A phenylalanine on one of the target's helices is the landmark of this site: the first helix of the starting binder gathers around its ring, while the third lies along a neighbouring stretch of surface. The target is a TetR family transcriptional regulator C-terminal domain-containing protein from Streptomyces, and the binder is a 91-residue minibinder.

Target sequence: MTRGSWPASSCPQTNERVRQALRRIEGSLTECVQAAQRHGDLEPEAYTSEISQLLMAVNRGMEVMAKAGLDAAALERVADQAFEGLPLTARARSQRTPRPVVSDAP

Starting binder: MIKKFKDAKTAIDPLSIAFYLLMEFTQDIAKIIRSKKKETKEEIEKKAEEAKEEYKKKFKKLVSKDPKKERLELLLKFFDENIDLFEAEFE

This is the structural model for those sequences.
């Protein structure tokens, strides 16, 4: 655990802690994907680790770009594309309503 | 953001909500840190802690409609771990 708090926590000594935190996030994301497969939302034969790694990459990339102040609407579209491309079961696909297309967000 | 949320019927829907909220949280923290106003370090830290609790509350409220309690707990765990990582990564 770093000694620094917001916003002074820029210490390079946190690199190993960050790697361990990333492993925990990937693990919890994998659990979410597995649960979705067990409950019939995602195809049970889809490769869990590949889905988890894709979503992890999107999650981390969105953080980097959000920190830099890049366009929030563009980031939302990236996330939408990643989730829309997931291997949903036919039942789950019939239950979802497509995200409303509103280009000028509130 | 509210316009982008639908009734969550799958485990994927609230996970996408987590991605959106984490992005908003990140932008809010970055704005607080980059503020040129005359705020002390203590005031900045207080605002950051308030934002953390606010976003945890927002996410919990939005995903509470998930009918699967097992999924709710996993989603909250994922969200909390991201909040903790974001705190560690900010400069």
């Amino acid at each position: 655990m770093t000694r620094g708090s917001w916003p002074a926590s820029s210490c390079p000594q946190t690199n190993e802690r960050v790697r361990q935190a990333l492993r925990r996030i990937e693990g919890s994301l994998t659990e979410c994907v597995q649960a979705a497969q067990r409950h019939g939302d995602l195809e049970p034969e889809a490769y869990t680790s590949e889905i988890s790694q894709l979503l992890m990459a999107v999650n981390r990339g969105m953080e980097v770009m959000a920190k830099a102040g890049l366009d929030a609407a563009a980031l939302e579209r990236v996330a939408d594309q990643a989730f829309e491309g997931l291997p949903l079961t036919a039942r789950a696909r019939s239950q979802r309503t497509p995200r409303p297309v509103v280009s000028d967000a509130p | 953001m509210i316009k982008k949320f639908k009734d969550a019927k799958t485990a994927i829907d609230p996970l996408s909500i987590a991605f959106y909220l984490l992005m908003e949280f990140t932008q809010d923290i970055a704005k607080i840190i980059r503020s040129k106003k005359k705020e002390t370090k203590e005031e900045i830290e207080k605002k950051a802690e308030e934002a953390k609790e606010e976003y945890k509350k927002k996410f919990k409220k939005l995903v509470s409609k998930d009918p699967k309690k097992e999924r709710l707990e996993l989603l909250l765990k994922f969200f909390d771990e991201n909040i903790d990582l974001f705190e560690a990564e900010f400069e």

All structures and effects on binding here are computed predictions, with nothing measured. Each round mutates the template, meaning the best binder so far.

## Round 1: F90H

With F90H, predicted affinity falls, so the template stays. In the binder's tail, phenylalanine rests against target W6 and K67, whereas histidine keeps only K67. Losing the aromatic partner may matter, though that contact alone is thin evidence.

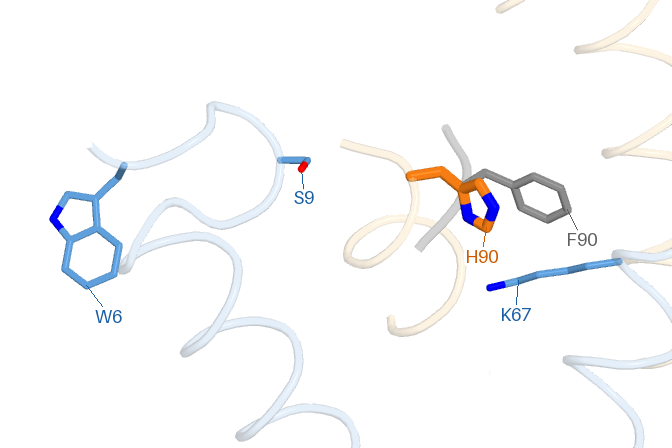
F90H near target W6, S9 and K67, with the old side chain gray, the new one orange and target residues blue. The close-ups each come from a single predicted structure, whose polar contacts are dashed; the text goes by what most predictions agree on, which may be fewer bonds.

## Round 2: R71S

According to the prediction, R71S binds far worse than the template. The helix 3 arginine lies against target H39 and forms a salt bridge with D41. Serine hydrogen-bonds to H39 but cannot replace the charge. The pose shifts and binder I12 leaves target L42 and F83, so the damage may extend well beyond the salt bridge.

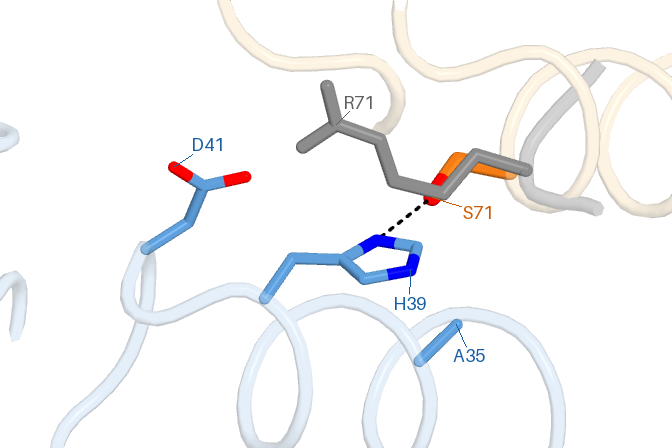
R71S beside target A35, H39 and D41.

## Round 3: S16K

On this prediction, S16K would make binding stronger. The helix 1 serine touches target F83; lysine keeps that contact and adds a salt bridge to target D80. A long hydrocarbon stem with a positive tip plausibly suits a ring beside an acid. This becomes the template.

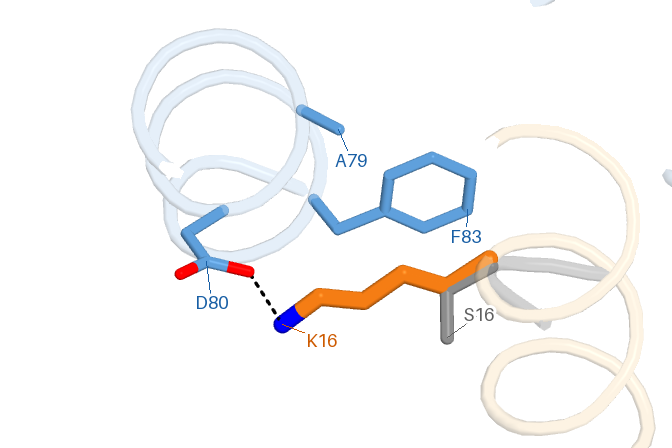
S16K with target A79, D80 and F83.

## Round 4: D7R+A11I

Should D7R+A11I be made, recognition of the target is expected to improve. Loop position 7 has no lasting target contact either way. In helix 1, alanine meets target A36, while isoleucine spans C32 and A36. Fuller hydrophobic packing is a reasonable guess, but neither mutation is tested alone. Both carry forward.

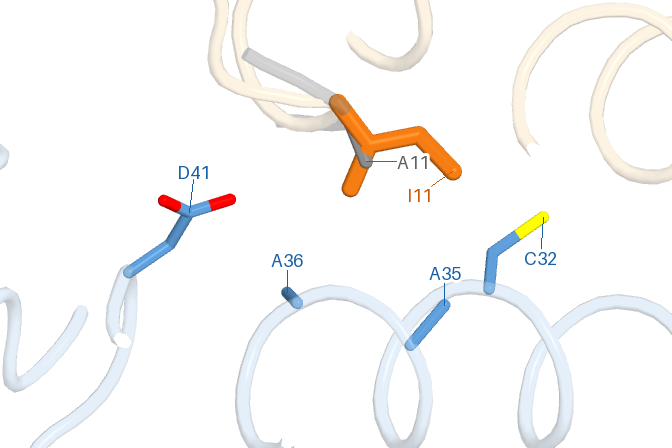
A11I among target C32, A35, A36 and D41.

## Round 5: T10Y+K16R

Relative to the template, T10Y+K16R is predicted to bind about the same. Loop residue 10 gives up target A92, meets H39 and hydrogen-bonds to D41 through its backbone. Arginine at 16 retains target D80 and F83 and adds a salt bridge to E84. The new contacts bring no net benefit, and neither mutation is kept.

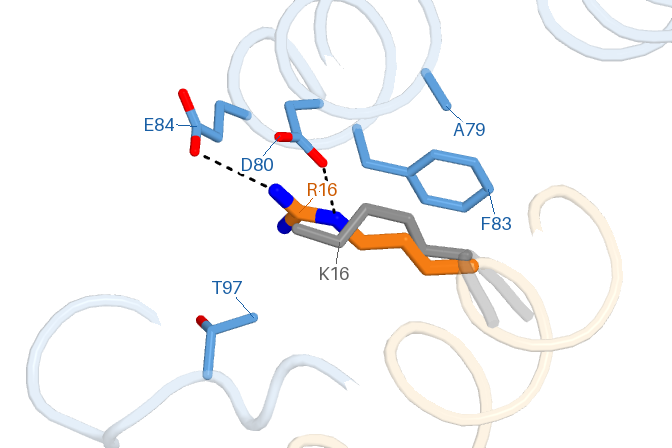
K16R near target D80, F83 and E84.

## Round 6: L85F

I'd call L85F neutral for predicted binding. The helix 3 leucine covers target A21, L22 and I25, and phenylalanine extends to V18 and R60. The contacts don't explain why broader coverage fails to help. The template stands.

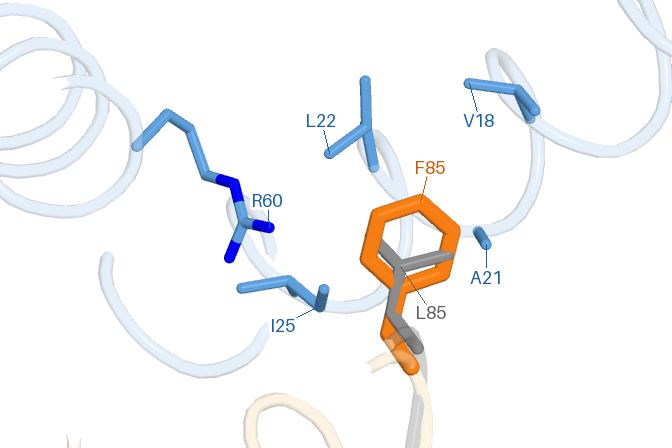
L85F against target V18, A21, L22, I25 and R60.

## Round 7: R71N

With R71N, modelled affinity holds roughly steady, and the template is retained. By now binder R71 only leans on target H39, without its earlier salt bridge, and asparagine grazes A35 and H39. There may be less to lose here than in round 2.

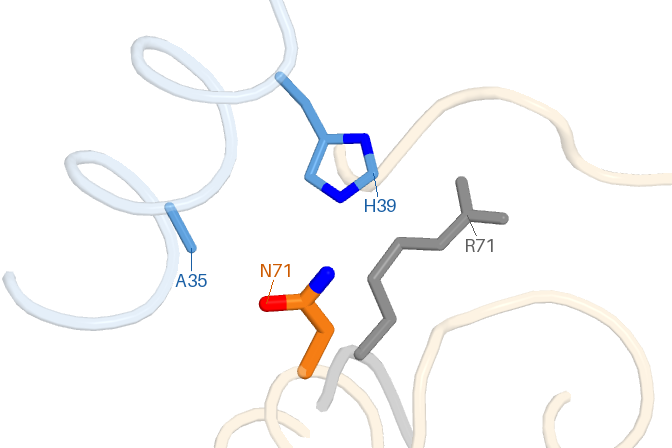
R71N next to target A35 and H39.

## Round 8: I44F+F78I

The prediction has I44F+F78I binding far worse than the template. Position 44, in helix 2, makes no persistent target contact before or after. In helix 3, F78 covers target I25, S28 and L29; isoleucine loses I25, and the binder shifts. I suspect the missing ring, although F44 could also disturb the binder's own fold.

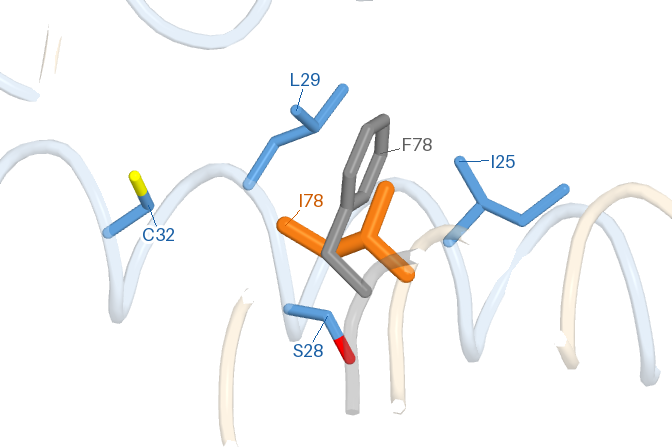
F78I with target I25, S28, L29 and C32.

## Round 9: F19D+F90W

As computed, F19D+F90W would make binding much weaker. Binder F19, in helix 1, nestles among target L55, V58, N59 and F83. Aspartate hydrogen-bonds to N59 and meets M62 but abandons the rest, and the pose moves. Tryptophan at 90 keeps target K67. Putting a charge in a greasy pocket is the likelier culprit, though it isn't isolated.

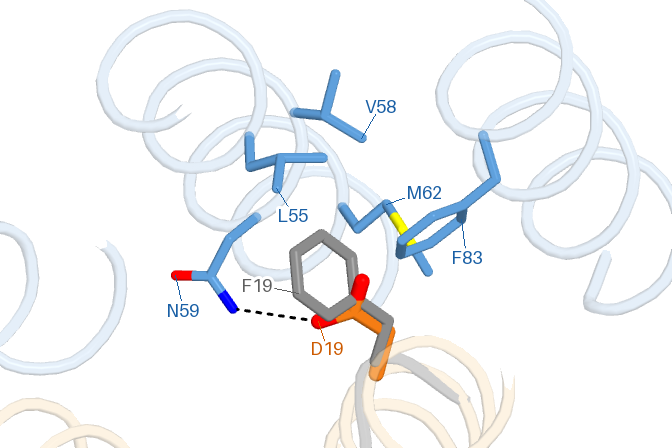
F19D among target L55, V58, N59, M62 and F83.

## Round 10: N82V+F90Y

Make N82V+F90Y, and recognition is predicted to deteriorate. In helix 3, valine preserves asparagine's contact with target I25 but cannot form its hydrogen bonds to N59 and R60. Tyrosine at 90 also lets go of target K67. Either loss could contribute, and the pair is dropped.

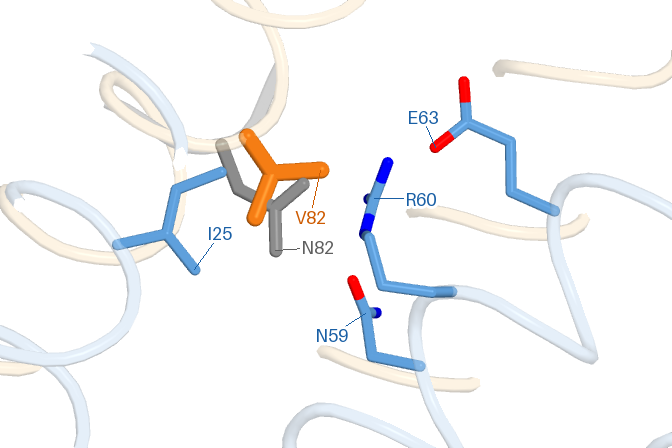
N82V beside target I25, N59, R60 and E63.

## Round 11: L85F+F86I+E89H

Compared with the template, L85F+F86I+E89H probably binds better, going by the prediction. At the end of helix 3, F85 again adds target V18 and R60, residue 86 moves from target K67 to E63, and H89 brushes target V18 and K67 where glutamate had no stable partner. Since L85F alone is neutral, the gain presumably needs one or both of its companions. All three enter the template.

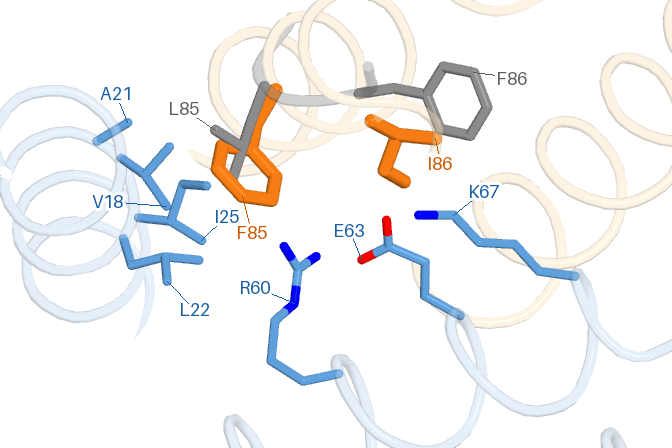
L85F and F86I near target V18, I25, R60, E63 and K67.

## Round 12: D13Q+M23A

I'd rate D13Q+M23A a draw for predicted binding, and it isn't adopted. In helix 1, D13 touches target R96 and hydrogen-bonds to T97, while glutamine only skims R96. Binder M23 reaches target M62, A72, L75 and E76; alanine keeps just L75. New contacts elsewhere, including binder I12 with target D41, might compensate.

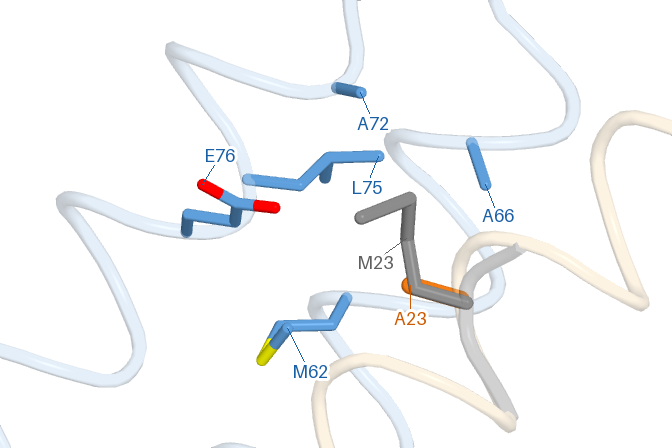
M23A with target M62, A72, L75 and E76.

## Round 13: I2V+M23A+A30Q

Under I2V+M23A+A30Q, computed affinity stays about level, leaving the template unchanged. Loop residue 2 loses faint contacts with target V102 and S103, and A23 again keeps only target L75. In helix 1, Q30 adds a hydrogen bond to the backbone of target K67, which alanine did not engage. Methionine 23 looks less important than its contacts suggest.

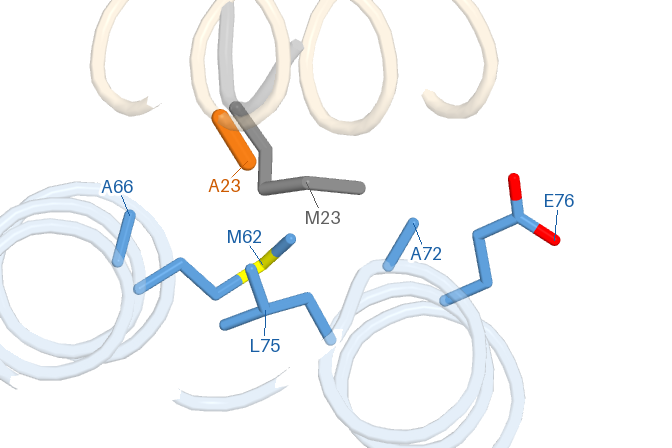
M23A near target M62, A66, A72 and L75.

## Round 14: L15N+R71M+A88D

According to the prediction, L15N+R71M+A88D binds far worse than the template. In helix 1, L15 sits against target L29 and F83, but asparagine turns to D41 as the pose shifts. In helix 3, M71 trades target H39 for glancing contacts with C32, A35 and A36, and residue 88 newly grazes target R17 and R24. Losing the hydrophobic leucine is a plausible cause, but the mutations can't be separated.

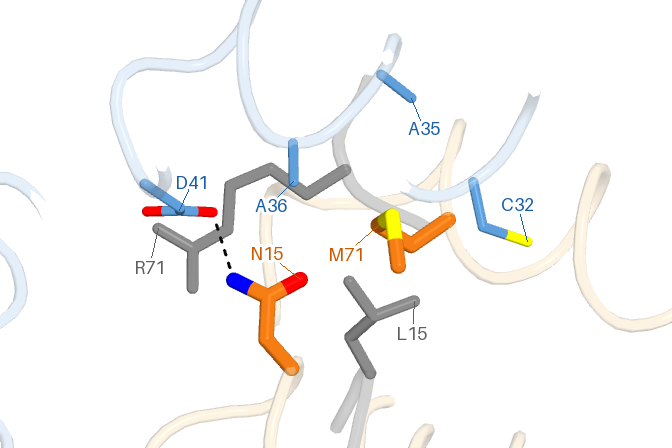
L15N and R71M near target C32, A35, A36 and D41, with the old binder laid onto the new pose.

## Round 15: I2V+Q27G+E81Q

On this prediction, I2V+Q27G+E81Q would make little difference to binding, so the template stays. Residue 2 again sheds its faint contacts. Glycine at 27, in helix 1, loses a hydrogen bond to the backbone of target L70 and scarcely reaches A66. In helix 3, Q81 preserves the hydrogen bond to target S28 and adds contact with R24. These effects may be small or may cancel.

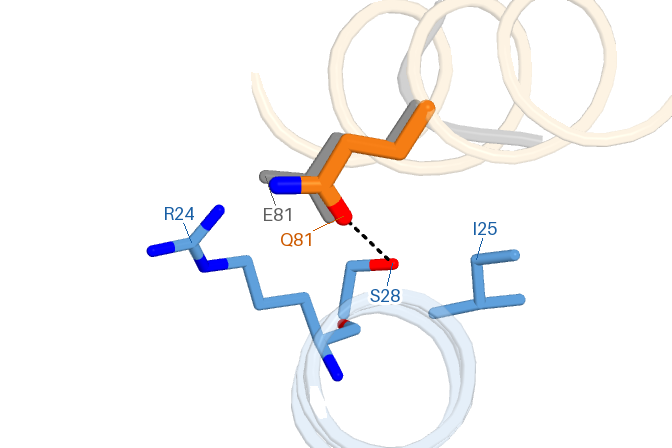
E81Q beside target R24, I25 and S28.

## Round 16: T26A

Should T26A be made, recognition is expected to continue essentially unaltered. The helix 1 threonine meets target E63, A66 and K67, and alanine retains only K67. The lost contacts apparently contribute little, and the mutation is not kept.

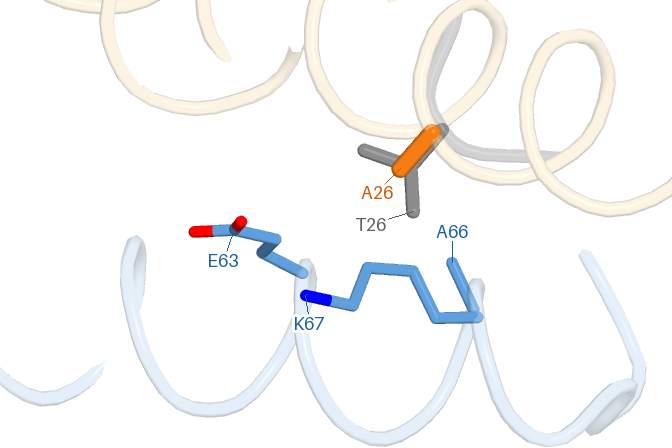
T26A with target E63, A66 and K67.

## Round 17: K41H

Relative to the template, K41H is predicted to bind much the same. Neither side chain at this helix 2 position holds a target contact, which fits the result. The template is retained.

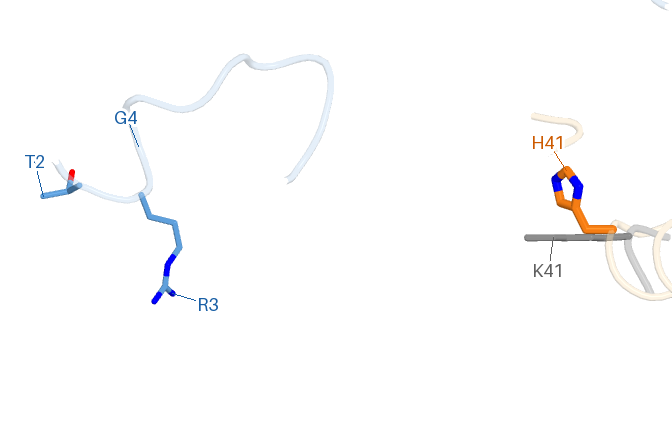
K41H with target T2, R3 and G4.

## What this target wants

The best design is the round 11 template, D7R+A11I+S16K+L85F+F86I+E89H. It is predicted to bind far better than the start, with a confidently modelled interface.

Final binder: MIKKFKRAKTIIDPLKIAFYLLMEFTQDIAKIIRSKKKETKEEIEKKAEEAKEEYKKKFKKLVSKDPKKERLELLLKFFDENIDFIEAHFE

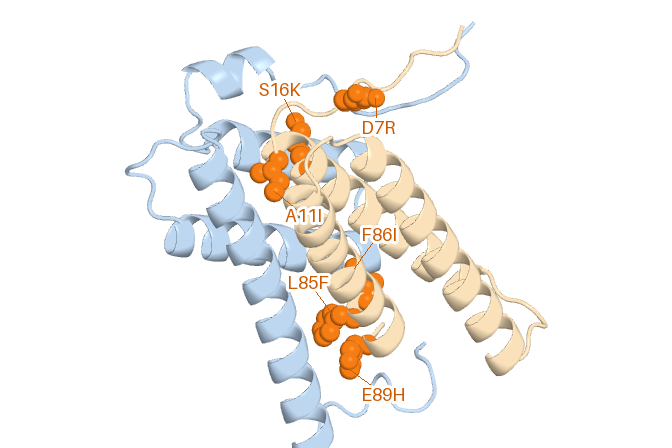
The final complex, with the target pale blue, the binder pale orange and side chains that differ from the start as orange spheres.

The predictions favor a hydrophobic face built from binder helices 1 and 3: leucine at 15 and phenylalanine at 19 around target F83, and phenylalanine at 78 over target I25 and L29. Beside it, asparagine at 82 satisfies target N59 and R60. Each of these preferences is inferred from combined mutations. The cleanest lesson is a long, positive side chain at binder 16, facing target D80 and F83. The predictions also favor I11 together with R7, and F85, I86 and H89 as a group.

Binder positions 23, 26 and 27 tolerate smaller residues in the variants tried, so a visible contact is not always a valuable one. Avoid polar replacements at 15 and 19, a smaller side chain at 78 and serine at 71, all of which appear in designs with shifted poses and large predicted losses. Keep phenylalanine at 90 too, since every design that replaces it is predicted to bind less well.